The binder in this story covers a largely greasy face of uL23, a protein of the large ribosomal subunit, here from a Candidatus Woesearchaeota archaeon. The face is built from short helices, a little strand and loops near both ends of the chain, with charged side chains around its rim.

Target sequence: MNPYEILNFPKTTEKAIRIMDSENKLVFSVKRTAKKPEIKKAVETAFKVKVERVRTLITPQGEKKAYITLTKDTPAMDLASDLGIM

Starting binder, a helical minibinder of 93 residues: MPRTPAELARAMLDLARRYAERFGDFPEFEENVEEAAELAERGYPAALLAMLMTLMRIALEFARTGDPREAREFEREIRRLAREVRELYRRRR

Predicted starting complex, target first:
Amino acid sequence: MNPYEILNFPKTTEKAIRIMDSENKLVFSVKRTAKKPEIKKAVETAFKVKVERVRTLITPQGEKKAYITLTKDTPAMDLASDLGIM
Amino acid sequence: MPRTPAELARAMLDLARRYAERFGDFPEFEENVEEAAELAERGYPAALLAMLMTLMRIALEFARTGDPREAREFEREIRRLAREVRELYRRRR
């Protein structure tokens, strides 16, 4: 499975970055048709993490955003140390 | 001497720009790179993580559609940047 057929890119706005840092969540733009189980699998595959919850919304511009809560055993900040594994 | 968060963010932008001519949809990456550098300097290193994830997205697309030798070179550069971020991130613990 290519997880980047589901995940477009992470959001790098100040709000999204604060959410990643403070709430242990990843914020991604995702394929408009992607469903929560597909997003969960894509993130777990791409980053070798466990996902606790996925929430999605559609922005007024028509973008689908996903808020991906990681388990407490997987600090979002530790992903930087593991990116070379991919 | 380790690079600062701002220097790393700029290096990531420069790397992404080498790919962007071949993968044409990174407006949010470029638009936010300077903000991401500022956020990393303010103690939000997640901005560098988000940039690295975007670079990996570019590299995977390039590996599917471009020259395999160039794709491997880009992945090596991303891995060097990731190691620098890891070292910077460790110092914040």
């Amino acid at each position: 499975m290519n997880p980047y057929e589901i995940l477009n890119f992470p959001k790098t706005t100040e709000k999204a970055i604060r959410i990643m840092d403070s709430e242990n969540k990843l914020v991604f733009s995702v394929k408009r048709t992607a469903k929560k189980p597909e997003i969960k699998k894509a993130v777990e595959t791409a980053f070798k993490v466990k996902v606790e919850r996925v929430r999605t919304l559609i922005t007024p511009q028509g973008e689908k955003k996903a808020y991906i809560t990681l388990t407490k055993d997987t600090p979002a900040m530790d992903l930087a140390s593991d990116l070379g594994i991919m | 001497m380790p690079r600062t968060p701002a220097e790393l963010a700029r290096a990531m932008l420069d790397l992404a720009r080498r790919y962007a001519e071949r993968f044409g949809d990174f407006p949010e990456f470029e638009e936010n790179v300077e903000e991401a550098a500022e956020l990393a300097e303010r103690g939000y290193p997640a901005a560098l993580l988000a940039m690295l994830m975007t670079l990996m997205r570019i590299a995977l697309e390039f590996a599917r559609t471009g020259d395999p030798r160039e794709a491997r070179e880009f992945e090596r550069e991303i891995r060097r940047l990731a190691r620098e971020v890891r070292e910077l991130y460790r110092r914040r613990r």

All structures and binding effects here are computed, not measured, and may be mistaken. Each step makes one or more swaps in the binder and is compared with the reference, the best design so far.

What would you expect E35I/V85P to do to binding? Probably weaken it. In the starting binder, E35 on helix 2 hydrogen-bonds to the backbone of target E14, while V85 on helix 4 grazes target A80. Isoleucine cannot make that bond and proline tends to break helices, so either could be responsible. The variant has no reliable placement, and the reference stays.

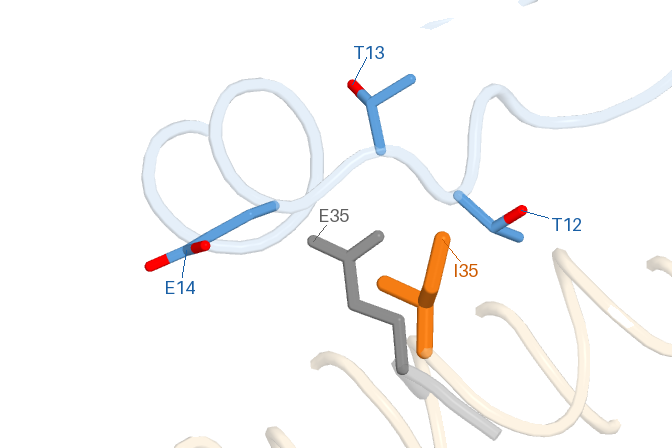
E35I beside target T12, T13 and E14, with the old side chain gray, the new one orange and target residues blue. Here and below, any dashes link polar atoms that lie close in one sampled model; the description keeps to bonds found in a majority of the models.

Should L49I/F74M be a priority to make? Yes, predicted binding rises. On helix 3, L49 rests against target A76, L79 and A80, whereas I49 meets M20, M77 and A80. The branched isoleucine may suit this greasy patch better. Position 74 on helix 4 makes no lasting target contact either way, but could act through the binder's fold, so the credit cannot be divided. Both swaps enter the reference.

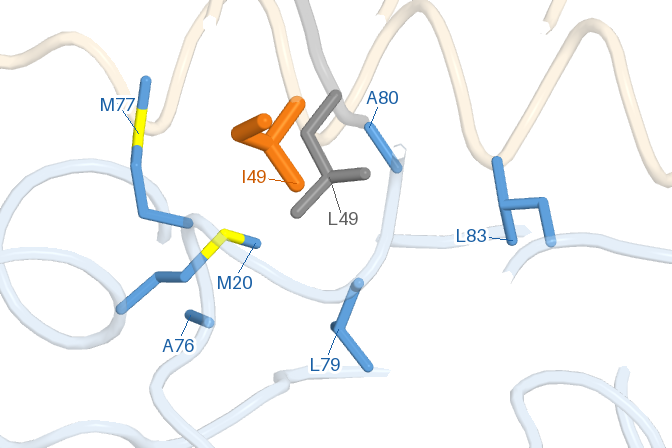
L49I among target M20, A76, M77, L79, A80 and L83.

Would you expect R57K to help the binder engage? No, it is predicted to hinder engagement. R57 on helix 3 lies against target Y4 and F9 and hydrogen-bonds to the backbone of N8. Lysine keeps the charge but is shorter and has fewer hydrogen-bond donors, which may matter in this setting. No convincing complex emerges, and the swap is set aside.

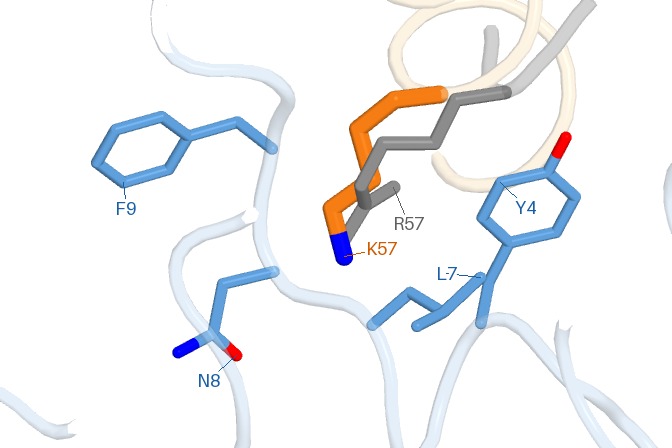
R57K next to target Y4, L7, N8 and F9.

Does the N32L version improve on the reference? No, modelled binding declines sharply, and its position on the target becomes uncertain. Binder N32 on helix 2 only brushes target T12 in the reference, though it hydrogen-bonds to that residue in the starting design. Leucine may be too bulky or too greasy for a spot beside polar groups. N32 stays.

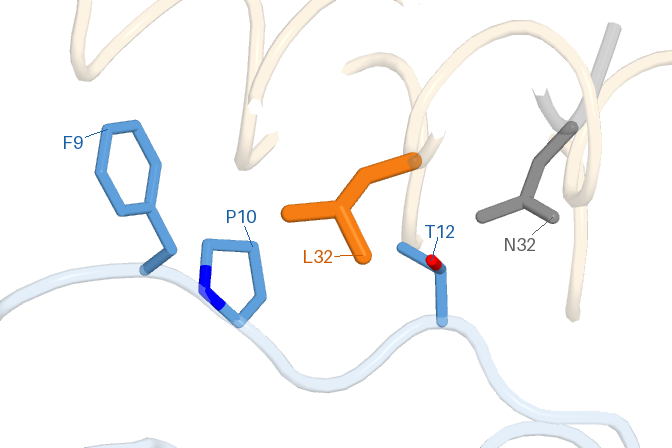
N32L laid onto the earlier design's pose, near target F9, P10 and T12.

Before N32A/R57Y goes on the order sheet, is it likely to hurt? Yes, predicted binding suffers badly, with no dependable docking. Alanine removes the binder's amide near target T12. Tyrosine puts a stiff, uncharged ring where arginine reaches past target Y4 and F9 to the backbone of N8. Either change could explain the loss, and neither is kept.

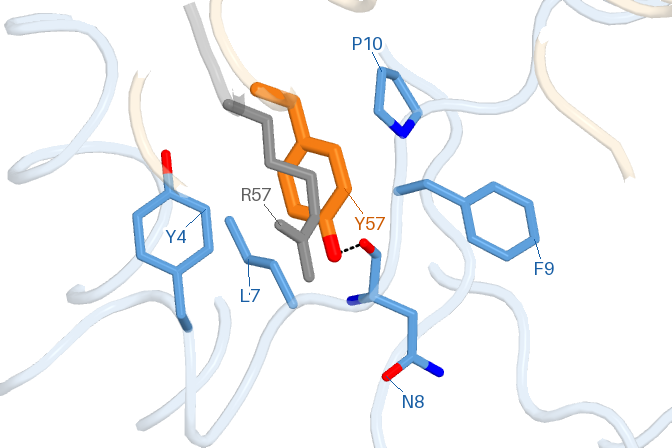
R57Y with target Y4, L7, N8, F9 and P10.

What should L60E/R72T/A82D do to binding? Probably weaken it a great deal. Binder L60 on helix 3 touches target Y4 and I85. On helix 4, A82 sits against target A80, while R72 has no regular partner on the target. Pressing aspartate against a nonpolar surface could be costly, but three simultaneous swaps and an unresolved complex leave the cause open. The reference holds.

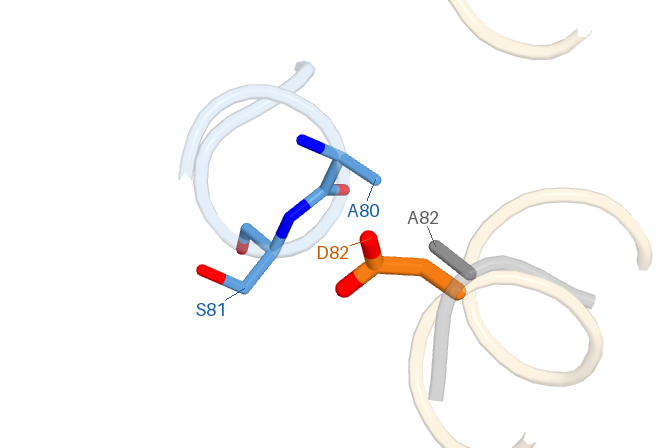
A82D laid onto the earlier design's pose, beside target A80 and S81.

Does L39F/G43I/A47T deserve priority? No, predicted binding falls steeply. Binder L39 on helix 2 covers target E14 and I17, and A47 on helix 3 also meets I17, so enlarging both may crowd that residue. G43 makes no steady target contact, but its flexibility may help the loop between the helices turn. The variant finds no clear placement and is dropped.

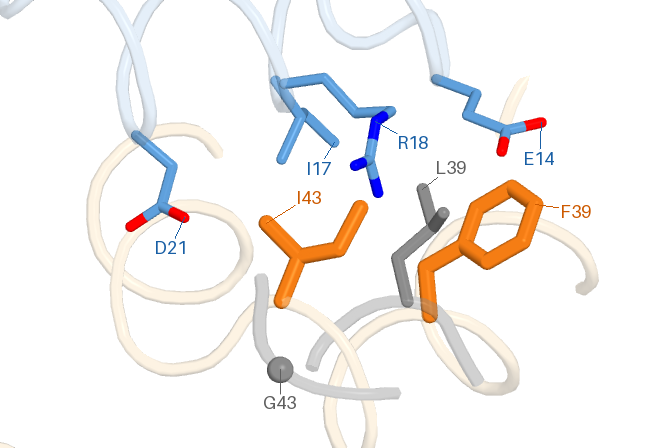
L39F and G43I near target E14, I17, R18 and D21.

Would Y44F/T54I/R64H be expected to help? No, modelled engagement seems unaffected. In the binder's loop, phenylalanine leans on target R18 just as tyrosine does, suggesting that the ring is enough for this contact. On helix 3, I54 settles more firmly against target P10 than threonine does, and position 64 skims target N2 as either residue. With no net gain, the reference is unchanged.

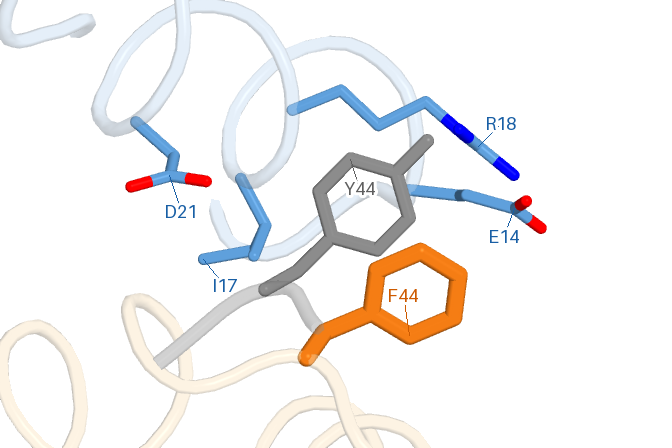
Y44F beside target E14, I17, R18 and D21.

Compared with the reference, is P27M/R42K/Y44Q an improvement? No, predicted binding declines, and the complex is poorly defined. Binder R42 on helix 2 forms a salt bridge with target E14, which the shorter lysine may hold less well. Glutamine removes the ring lying on target R18. P27 lacks a steady target contact but may help shape the start of helix 2. None is tested alone, and none is kept.

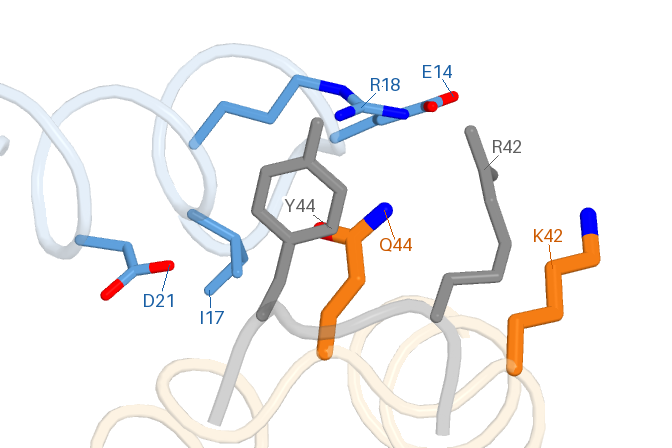
Y44Q and R42K facing target E14, I17, R18 and D21.

Before ordering L60E by itself, should we expect it to hurt? No, it is predicted to help. Glutamate gives up leucine's contact with target I85 but stays against Y4 and adds a hydrogen bond to N2, a sensible trade at the edge of an interface. Elsewhere, binder E35 gains a hydrogen bond to target T12, while binder A46 and A50 pick up target M77 and I17, respectively.

L60E joins the reference. The earlier loss with L60E/R72T/A82D now points toward the other two swaps, or toward the combination.

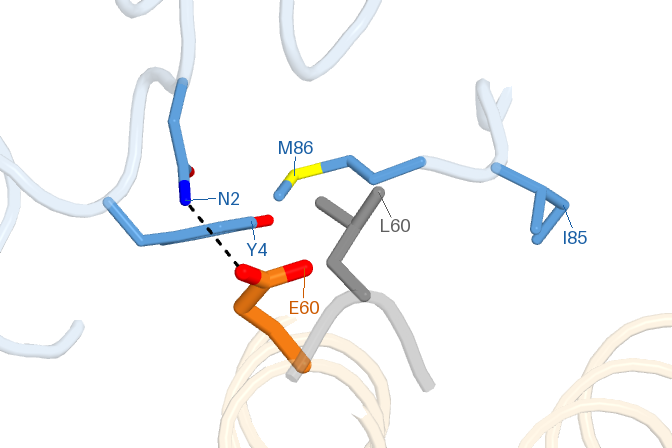
L60E with target N2, Y4, I85 and M86.

What might A50L/R79Q/Y89K do to binding? Probably weaken it severely, despite some attractive new contacts. On helix 3, L50 reaches target T12 and M20 as well as the I17 that alanine touches. On helix 4, K89 trades packing on target M77 for a hydrogen bond to its backbone and a salt bridge with D78. Q79, like the arginine before it, only grazes the target's tail.

Binder M53 and M56 gain target L79 and L83, respectively, but binder Y44 loses its packing on target E14 and R18, and binder A46 loses target M20. Perhaps the larger leucine levers that side away, though the contacts do not establish a cause. The reference stays.

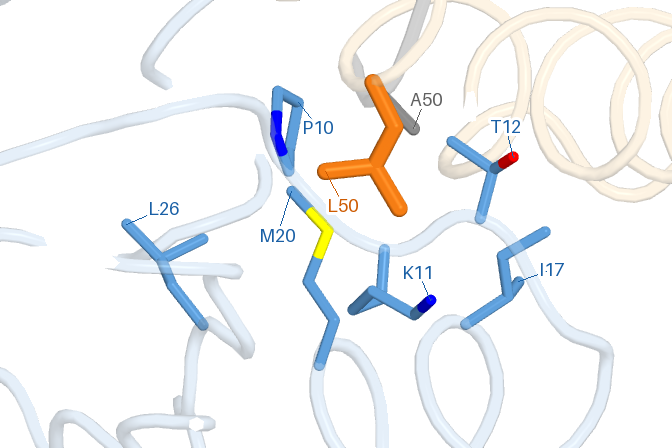
A50L among target P10, K11, T12, I17, M20 and L26.

Should Y44H/A46R move up the list to make? No, predicted binding drops a long way, with no trustworthy pose. In this reference, binder Y44 both hydrogen-bonds to and lies against target E14 and R18, and histidine may fall short. Binder A46 on helix 3 nestles among target I17, M20 and M77, an unpromising home for a long, charged arginine. Both swaps are discarded.

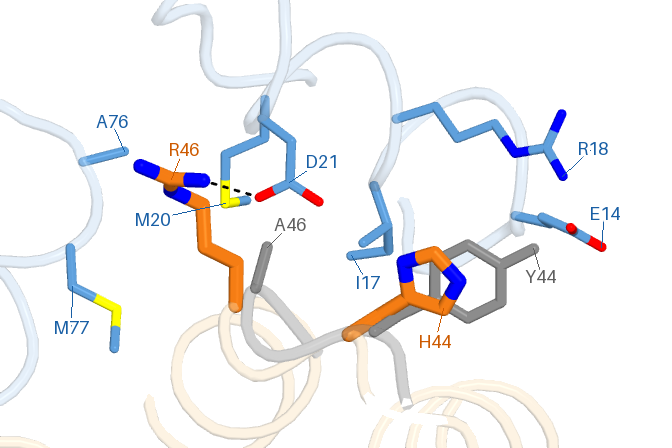
A46R and Y44H near target E14, I17, R18, M20, D21, A76 and M77.

Is A46E/M53Y likely to aid engagement? No, it should hinder it greatly, and the model cannot settle on a complex. Glutamate brings the opposite charge to the same greasy patch. Binder M53, in the middle of helix 3, fits against target P10, L26, F28 and F47, where a rigid tyrosine with a polar tip may not follow the contours. Either could be at fault, and the reference stands.

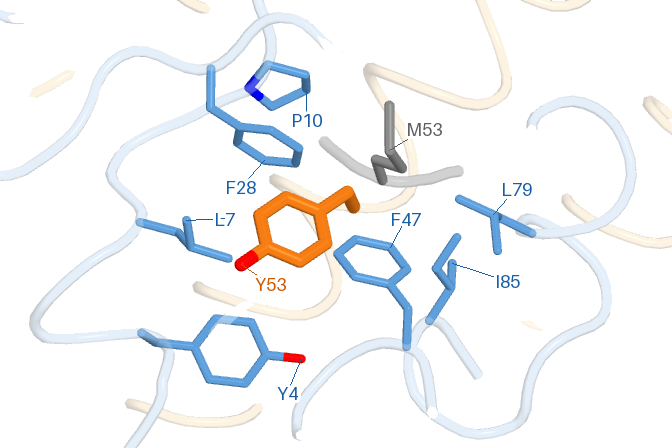
M53Y among target Y4, L7, P10, F28, F47, L79 and I85.

Does A47L come out ahead of the reference? No, computed binding is far weaker, and the placement is doubtful. Binder A47 sits directly against target I17. Leucine is also nonpolar, so size is the likely problem, a reading consistent with the earlier loss that includes A47T. Alanine stays.

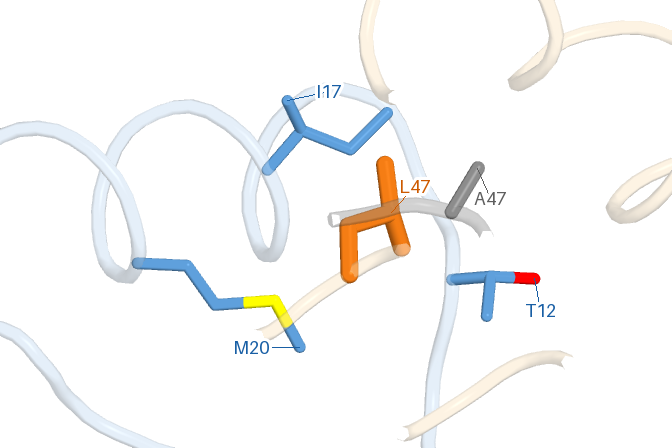
A47L beside target T12, I17 and M20.

If M53G/T54Y/R86S is headed for the order sheet, should we worry? Yes, predicted binding suffers heavily, with no credible docking. Glycine removes the side chain that fills the patch around target F28 and F47, and may loosen helix 3. Tyrosine adds bulk where binder T54 only skims target P10 and T12. On helix 4, serine probably cannot reach target S81 as R86 does. The effects cannot be separated, and nothing carries forward.

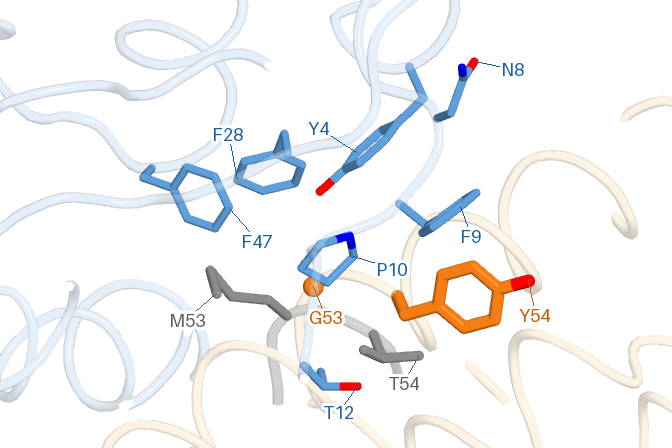
M53G and T54Y with target Y4, N8, F9, P10, T12, F28 and F47.

What would you expect from M56Q/R57K/Y89L? Probably stronger binding. On helix 3, M56 only brushes target Y4 and M86, whereas Q56 hydrogen-bonds to the backbone of G84. K57 exchanges arginine's bond to the target's N8 backbone for bonds to the backbone of Y4 and L7, and lies along Y4, N8 and F9. L89 keeps tyrosine's contact with target M77. Nearby, binder A50 shifts from target I17 to P10, while binder I49 and M53 lose target A80 and L26, respectively.

R57K alone loses on an earlier reference, so its effect may depend on neighbors such as Q56 and E60, or the other swaps may outweigh it. All three are kept.

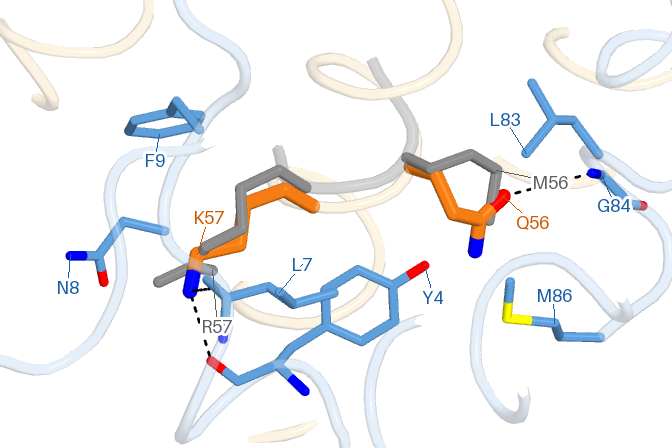
R57K and M56Q beside target Y4, L7, N8, F9, L83, G84 and M86.

That makes L49I/M56Q/R57K/L60E/F74M/Y89L the best design overall, with a confidently modelled interface and predicted binding far stronger than at the start.

Final sequence: MPRTPAELARAMLDLARRYAERFGDFPEFEENVEEAAELAERGYPAALIAMLMTLQKIAEEFARTGDPREAREMEREIRRLAREVRELLRRRR

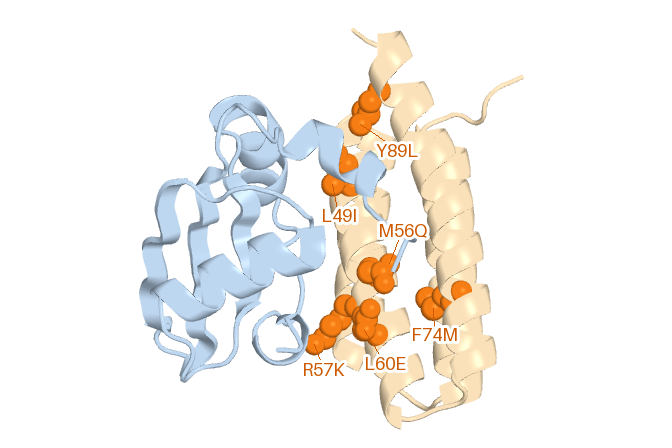
The whole final complex, with the target pale blue, the binder pale orange and side chains that differ from the start as orange spheres.

For this target, the predictions favor a close-fitting nonpolar center on the binder's helix 3. That means flexible M53 against target P10, F28 and F47, I49 against target M20, M77 and L79, and small alanines at 46, 47 and 50. Along helix 4, binder A82 and V85 cover target A80, and binder L89 covers target M77.

Around that center, they favor polar side chains that reach the target's backbone or rim: binder Q56 and R79 at target G84, K57 (in this company) at target Y4 and L7, and E60 beside target Y4. Binder N32 and E35 serve the target's P10 to T12 loop. Binder R42 and an aromatic ring at 44 hold the region around target E14, and binder R93 pairs with target D78.

The designs that fare poorly argue against bulk at 47, leucine at 32 and, less directly because the swaps come in groups, charge at 46 or 82, bulk at 50, proline at 85, and glycine or tyrosine at 53.